# Designing a nanobody against an ArnR1-like winged helix-turn-helix domain

The target is an ArnR1-like winged helix-turn-helix domain-containing protein from the archaeal group Nitrososphaerota, and the binder is a nanobody of 113 residues.

Target sequence: MPSSNTQENDESVSTPFLKHQYRTSFGITWDILRACMEAGIDGISVFKISQKANLSHSVVVDNCRRLTNVGIIKTNRIKKKYIFTITEKGIKFFYELEKFHDTIKEINIRY

Starting nanobody: QVQLQESGGGLVQPGGSLRLSCAASGTISSMYYLGWYRQAPGKERELVASIDRDNRANYAESVEGRFTISRDNVKNTLYLQMNSLKPEDTAMYYCRDIVEDSWGQGTQVTVSS

In silico complex, binder last:
């Protein structure tokens, strides 16, 4: 069960919980910011984020708008393309996310 | 508390090279996301180069291909190799630990004929 999956449709009454993989809003934010961190000063487009994070265009756009509004990323328009760069606030935020993630792995919350 | 101290600045002719060092001391630093910034007289401080925990480096367009950021996590030291220096590179250079929100005191780089 290796593929990343953005399915968040909660018709779970009929879906086997044990095999269901989905990304929370937290996980989506993580994947987007990781892509931004890797891109650095040059920034990254919606298409590249969608590809790297395995997210739909609309999910990327909606989340990037929210992240821009709170100052975690900055949106620039370059040659009619939207390019996103992570801010210092965003770097600090992602650091805390990674620390939290590492702690969860260390205490082996896995089932 | 993380303390940062730069060294290696000086006076150099155009086309010359300098290597800046920034030593981190004090409490254990994450060394998560580090940067070199510079401030020329009458200008705002600007990011010149950054390096993340995976050693991925990023550079301002004005220095791409001429400057190289690197680090030594054993010595807790950040470096900036500056080659092909130009008069417009004249500035006070600062190292920064972005996560710890720490700045060094700065080291002056002057590129003059």
């Amino acid at each position: 069960m290796p593929s990343s999956n953005t399915q968040e449709n909660d018709e779970s009454v009929s879906t086997p919980f044990l095999k269901h993989q989905y990304r929370t809003s937290f996980g989506i934010t993580w994947d987007i910011l990781r892509a931004c961190m890797e891109a650095g000063i040059d920034g990254i487009s919606v298409f590249k984020i969608s590809q790297k994070a395995n997210l739909s265009h609309s999910v990327v756009v909606d989340n990037c708008r929210r992240l821009t509004n709170v100052g975690i990323i900055k949106t620039n328009r370059i040659k009619k393309k939207y390019i996103f760069t992570i801010t210092e606030k965003g770097i600090k935020f992602f650091y805390e996310l990674e620390k939290f993630h590492d702690t969860i792995k260390e205490i082996n919350i896995r089932y | 508390q993380v303390q940062l101290q730069e060294s290696g600045g000086g006076l150099v002719q155009p086309g010359g090279s300098l290597r800046l060092s920034c030593a981190a001391s004090g409490t254990i630093s994450s060394m998560y996301y580090l940067g070199w910034y510079r401030q020329a007289p009458g200008k705002e401080r600007e990011l010149v180069a950054s390096i993340d925990r995976d050693n991925r480096a990023n550079y301002a367009e004005s220095v791409e291909g001429r400057f190289t950021i690197s680090r030594d996590n054993v010595k807790n030291t950040l470096y900036l190799q500056m080659n092909s220096l130009k008069p417009e590179d004249t500035a006070m250079y600062y190292c920064r630990d972005i996560v710890e929100d720490s700045w060094g005191q700065g080291t002056q780089v002057t590129v003059s004929s």

The site has two parts. One is helical: target residues M37, I91 and Y95 offer nonpolar surface, accompanied by the charged E38, E88, K92 and E98. The other is a loop made of G40, I41 and D42. Numbering runs sequentially along each chain and follows no antibody scheme.

All structures and outcomes here are computational predictions, untested by experiment. Each mutant is built from the running best, initially the starting nanobody, and is compared with it.

## The CDRs on the helical face

Y33F/D52N/I98Y likely makes a poorer binder than the starting design. In that design, binder Y33 in CDR1 rests on target M37 and I91, binder D52 in CDR2 only grazes M37, and binder I98 in CDR3 lies against target E88 and I91. The mutations remove a hydroxyl, neutralize a charge and put an aromatic ring in place of an aliphatic side chain. The mutant cannot be placed reliably on the target, so its contacts are unknown and no single mutation can be blamed. The starting design is kept.

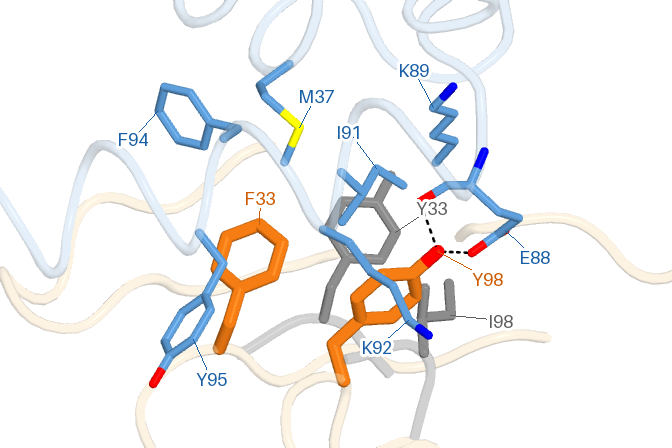
Binder mutations I98Y and Y33F near target M37, E88, I91, K92 and Y95, with old side chains in gray, new ones in orange and target residues in blue. Only one of the repeated predictions is pictured each time, with dashes for its possible hydrogen bonds; some don't hold up in repeat predictions, and the text doesn't count them.

The R53K/R56K/I98V variant looks, in the model, like a better binder than the running best. In CDR2, binder K53 preserves the arginine's salt bridge to target E98, though not its packing there. Binder K56 still lies against target E38 but gives up the hydrogen bond to its backbone. In CDR3, the smaller V98 keeps the contacts with target E88 and I91 and adds K92. Both lysines retain a positive charge beside a glutamate, and valine may sit more comfortably on the helix, but their contributions cannot be separated. All three mutations are carried forward.

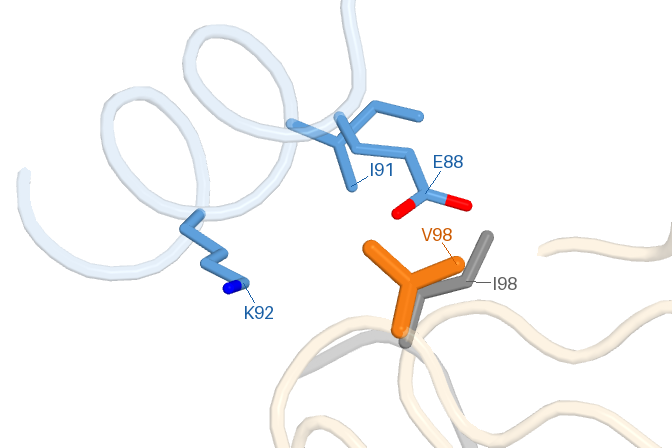
Binder mutation I98V beside target E88, I91 and K92.

## CDR1 position 32 and the target's Y95

Y32H/N58R/Y59P is predicted to leave the nanobody a much weaker binder. Binder Y32 ordinarily covers target I91, Y95 and E98 and forms a hydrogen bond with E98. In CDR2, N58 sits on the target loop at G40 and I41, which Y59 merely brushes. Histidine offers a smaller ring, arginine adds length and charge, and proline constrains the backbone. Both parts of the site are disturbed at once and no dependable pose emerges, so the cause remains open. The mutant is discarded.

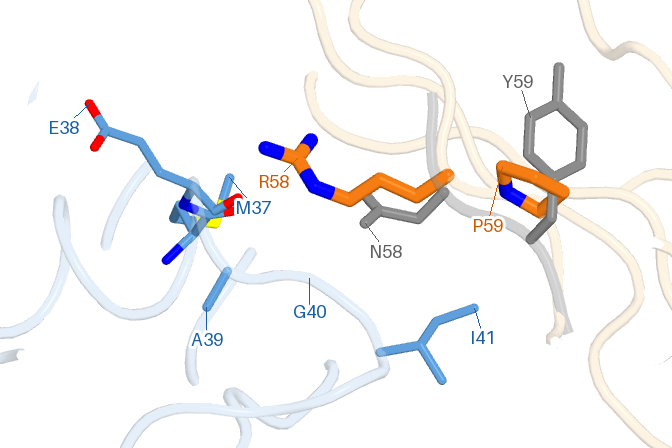
Binder mutations N58R and Y59P, overlaid on the earlier design's pose, near target M37, E38, G40 and I41.

If Y32P/K56N/V98I is made in the running best, predicted binding goes down sharply. Proline removes the ring that spans target I91, Y95 and E98, asparagine removes the positive charge beside target E38, and isoleucine restores the starting side chain at binder position 98. The model finds no convincing arrangement for the complex. Since the starting design accommodates I98, the other two mutations are the more natural suspects. None is retained.

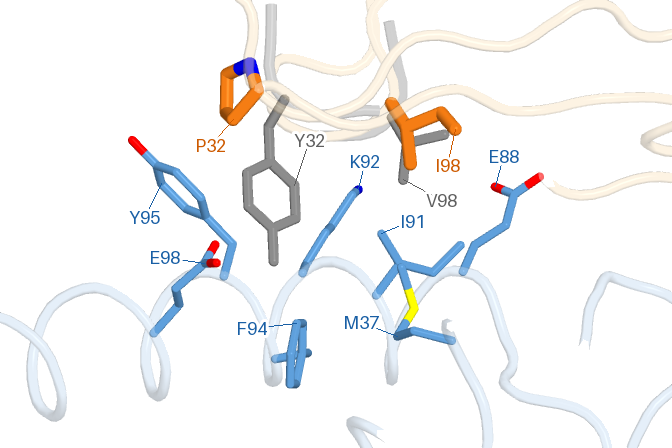
Binder mutations Y32P and V98I near target E88, I91, K92, Y95 and E98.

When Y32P is modeled alone, the complex is strongly destabilized. Again there is no reliable pose, so this mutation would suffice to explain the preceding result. Proline cannot reproduce the tyrosine's hydrogen bond to target E98 or its broad packing. It also lacks a backbone NH and restricts the shape of CDR1. This mutant does not distinguish the loss of the side chain from the effect on the backbone, and Y32 stays in place.

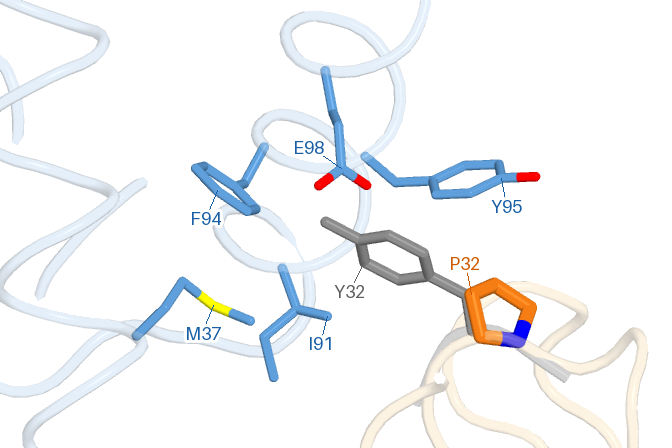
Binder mutation Y32P facing target I91, Y95 and E98.

The likely effect of Y32K is that binding gets neither stronger nor weaker. Binder K32 abandons target I91 and E98 and instead packs on Y95, with which it makes a backbone hydrogen bond. Binder Y33 now reaches Y95 too, and framework E61 gains a backbone hydrogen bond to target D42, at the price of bringing two negative charges together. Three packing contacts disappear: binder S30 with target Y95, K56 with E38, and V98 with K92.

The running best is unchanged, but the comparison is informative. The tyrosine ring and its bond to target E98 appear replaceable, which suggests that proline's difficulty lies in its backbone.

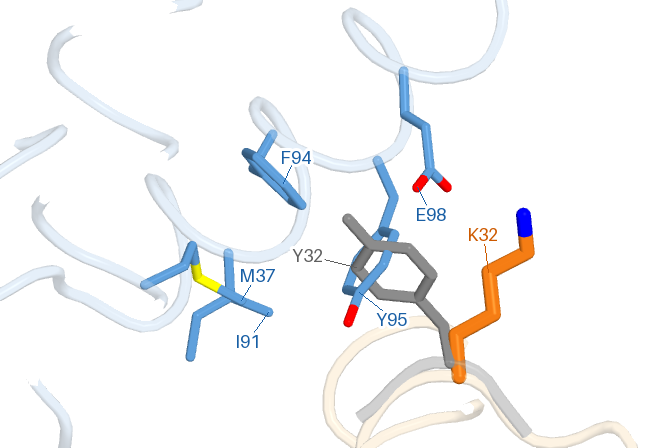
Binder mutation Y32K facing target I91, Y95 and E98.

## CDR3 and Y33 around the target's E88 and I91

N58Q/R96M/V98I likely makes a far poorer binder than the running best. Glutamine lengthens the side chain on target G40 and I41, and isoleucine enlarges the one on E88, I91 and K92. Methionine keeps much of the length of binder R96 but cannot form its salt bridge with target E88. That loss is a plausible cause, although three simultaneous mutations and an uncertain pose prevent a firm assignment. The mutant is set aside.

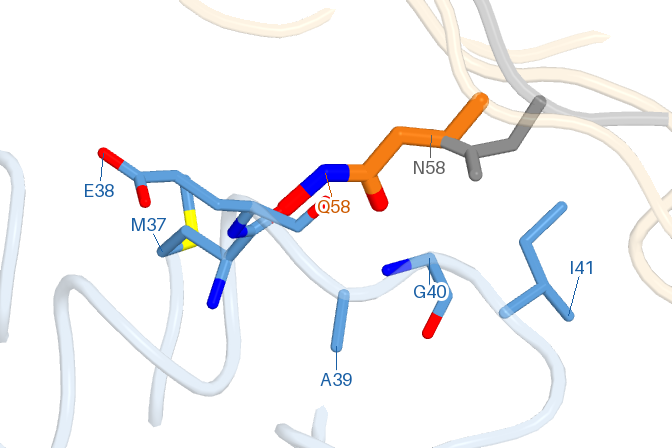
Binder mutation N58Q near target M37, E38, G40 and I41.

The R96I variant looks like a much worse binder in the prediction, and it is rejected. Binder R96 pairs with target E88 while also lying near the positive charge of target K92. Isoleucine would relieve that repulsion, yet the mutant has no well-defined pose. The salt bridge is apparently worth more than the repulsion costs, and a hydrocarbon side chain is a poor partner for a carboxylate.

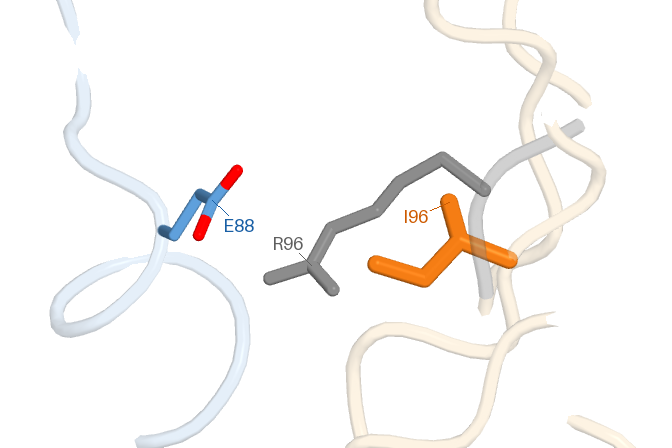
Binder mutation R96I opposite target E88.

R96G is also expected to leave the nanobody a far weaker binder, with no settled position on the target. Glycine has no side chain to cause a clash, so crowding cannot be the common explanation. Methionine, isoleucine and glycine differ widely in shape, but all lack the charge that pairs with target E88. The simplest inference is that this salt bridge anchors CDR3, and R96 is kept.

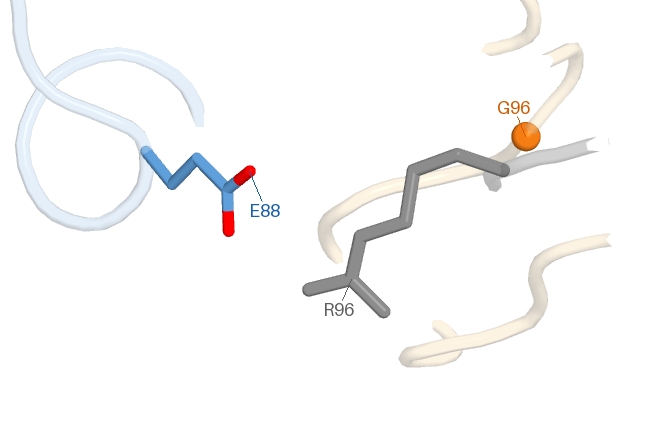
Binder mutation R96G opposite target E88.

With V98F in the binder, computed binding drops steeply. Valine fits against target E88, I91 and K92, whereas the phenylalanine mutant cannot be positioned with confidence. The position probably has room for a compact aliphatic group but not for a ring. This reading agrees with the tolerance of isoleucine in the starting design and with the poorer result of the mutant containing I98Y. Valine remains.

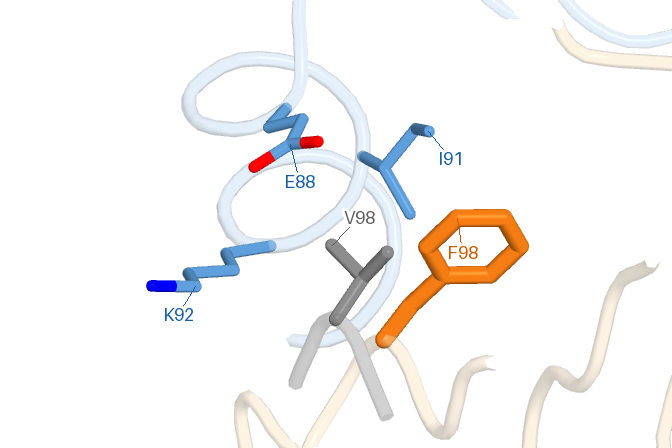
Binder mutation V98F beside target E88, I91 and K92.

When Y33L is modeled, the complex is severely destabilized and no trustworthy pose is found. Binder Y33 lies on target M37 and I91, two nonpolar residues that might seem well suited to leucine. Hydrophobicity alone is evidently insufficient, and the reach or flat face of tyrosine may be needed to cover them. Whether its hydroxyl matters is unresolved, because Y33F appears only alongside other mutations. Y33 is retained.

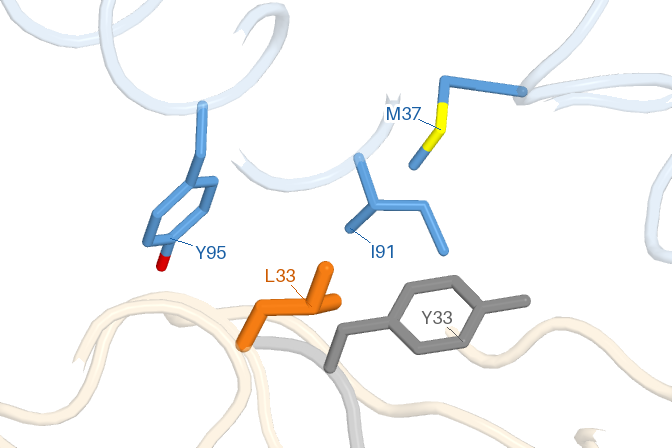
Binder mutation Y33L near target M37, I91 and Y95.

## The target's G40–D42 loop and the edges of the interface

The likely effect of N58E is to leave binding about where it is. Like asparagine, binder E58 packs on target G40 and I41, and it adds a hydrogen bond to the I41 backbone. Binder K56 trades its packing on target E38 for a bond to that residue's backbone, and R96 is no longer close to target K92. However, framework L47 loses its contact with target I41. The gains and losses seem to cancel, and the mutation is not adopted.

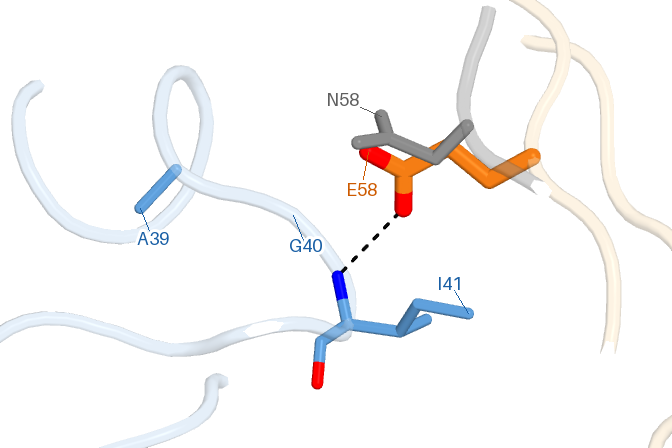
Binder mutation N58E against target A39, G40 and I41.

N58S likely makes a better binder than the running best. Binder S58 no longer packs on target G40, but it stays against I41 and forms a hydrogen bond with its backbone. Elsewhere, binder K56 loses its packing on target E38. A loop can expose backbone groups to a partner, and serine's short hydroxyl side chain suits such a close approach. Unlike glutamate, it makes the bond while leaving binder L47 on I41, which may account for the difference. N58S joins the running best.

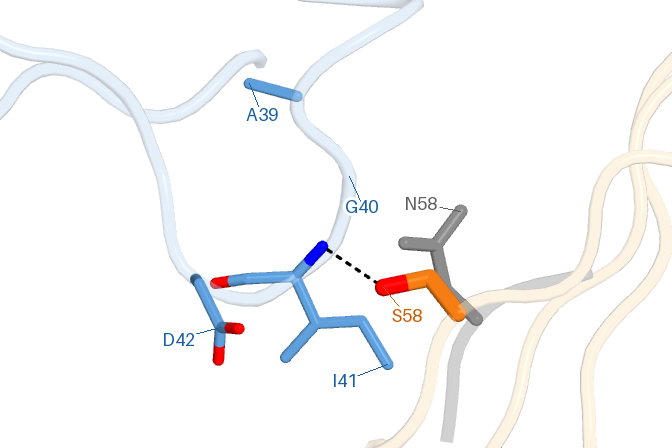
Binder mutation N58S against target G40, I41 and D42.

The D101W variant is predicted to be a much worse binder than the running best. Binder D101, in CDR3, forms a salt bridge with target K92. Tryptophan removes that negative charge and introduces a large ring system, and the model no longer places the nanobody reliably. Loss of the ion pair is a reasonable explanation, though this one substitution cannot separate it from the added bulk. D101 stays.

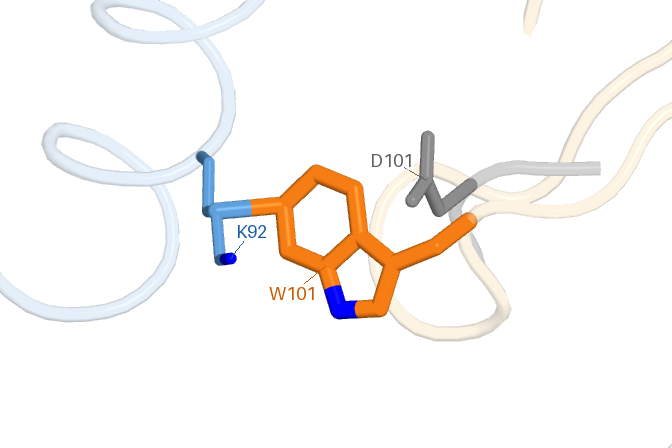
Binder mutation D101W opposite target K92.

Y32L is predicted to leave the nanobody a stronger binder. Like lysine before it, binder L32 gives up target I91 and E98 while packing on Y95 and making a backbone hydrogen bond to it. Binder Y33 extends onto Y95 and R96 gains packing on target E88. Against these gains, binder S30 leaves target Y95, V98 leaves K92, and D101 comes near the like charge of E88.

Leucine and lysine make the same kinds of contact, so contacts alone do not explain their different outcomes. Leucine may be the better nonpolar partner for the Y95 ring, although it is also tested in a background containing S58. Y32L is carried forward.

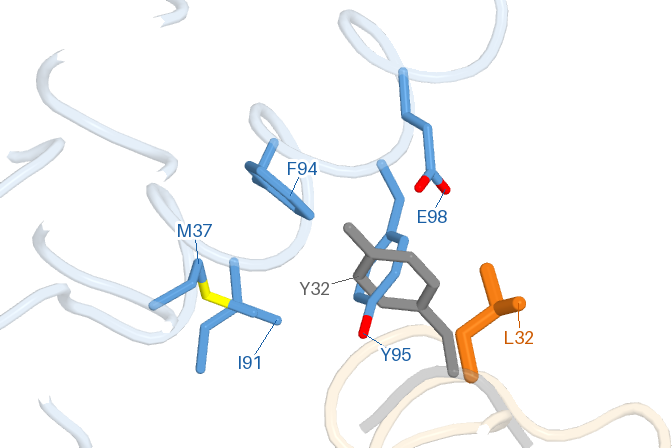
Binder mutation Y32L facing target I91, Y95 and E98.

If N55G/A57T/E100G is made, predicted binding goes up. None of these binder positions, two in CDR2 and one in CDR3, touches the target consistently before or after mutation. The differences appear nearby: binder K53 gains packing on target Y95, K56 regains packing on E38, and R96 loses its packing on E88 while keeping the salt bridge. The glycines may let the loops settle differently, but the effect seems indirect and cannot be credited to any one mutation. This mutant becomes the running best.

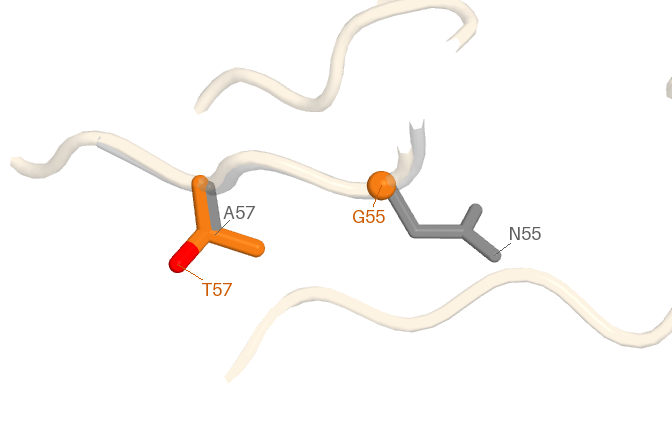
Binder mutations N55G and A57T, with no target residue close enough to be drawn.

When S58I is modeled, the complex is greatly destabilized. Serine both touches target I41 and bonds to its backbone. Isoleucine might seem a good match for the I41 side chain, but it has no polar group for that hydrogen bond, and its branched shape may crowd the loop. No credible pose is available to test either idea, and the mutation is dropped.

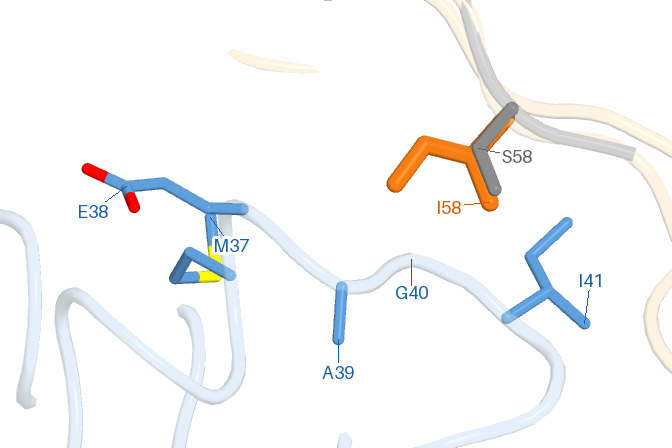
Binder mutation S58I, overlaid on the earlier design's pose, near target G40 and I41.

The likely effect of S58R is that binding gets much weaker. Here the mutant does adopt a pose. Binder R58 still packs on target I41, but its hydrogen bond goes to the backbone of M37 instead. Binder K56 loses its bond to the backbone of target E38, while D101 is no longer near the like charge of E88. These changes only partly explain so large a decline. Arginine may be too long for the position, and a hydrogen bond to a different partner does not appear to make up for those lost. S58 is kept.

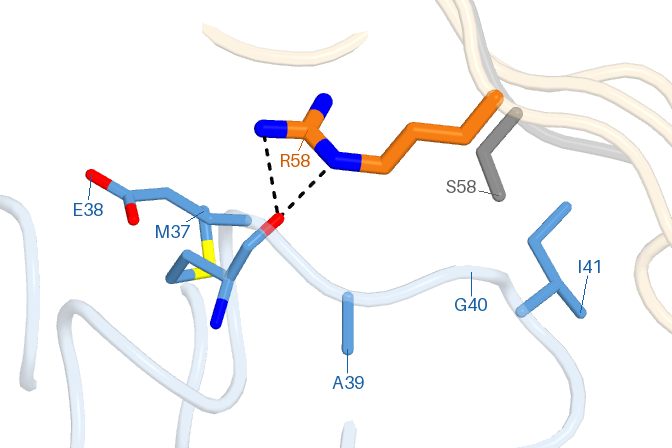
Binder mutation S58R near target M37, E38, G40 and I41.

## The complete interface

The best design overall carries Y32L/R53K/N55G/R56K/A57T/N58S/I98V/E100G. It is predicted to bind far better than the starting nanobody, and its interface is modeled with confidence.

Final nanobody: QVQLQESGGGLVQPGGSLRLSCAASGTISSMLYLGWYRQAPGKERELVASIDKDGKTSYAESVEGRFTISRDNVKNTLYLQMNSLKPEDTAMYYCRDVVGDSWGQGTQVTVSS

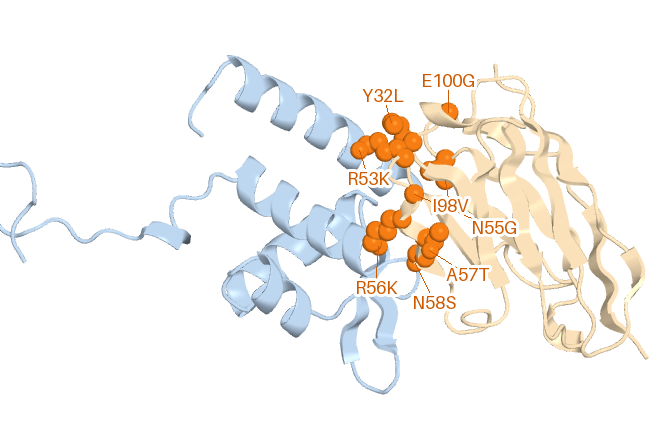
The whole final complex, with the target in pale blue, the binder in pale orange and the side chains that differ from the start as orange spheres.

On the nonpolar surface formed by target M37, I91 and Y95, the predictions favor tyrosine at binder position 33, leucine at 32 and a compact aliphatic residue such as valine at 98. Binder V99 adds packing on Y95, although it is never varied. Proline at 32, leucine at 33 and an aromatic ring at 98 are best avoided.

Around that surface, the predictions favor complementary charges. The clearest case is binder R96 against target E88, which also forms a hydrogen bond with framework Y37. Binder D101 against target K92 also appears important, so uncharged replacements at 96 or 101 are poor prospects. Lysines at binder positions 53 and 56 suit target E98 and E38, though their benefit is seen only together with I98V.

At the target loop, the predictions favor a small polar residue at binder position 58, with serine bonding to the I41 backbone while framework L47 packs on I41. Asparagine and glutamate are tolerated there, whereas isoleucine and arginine should be avoided.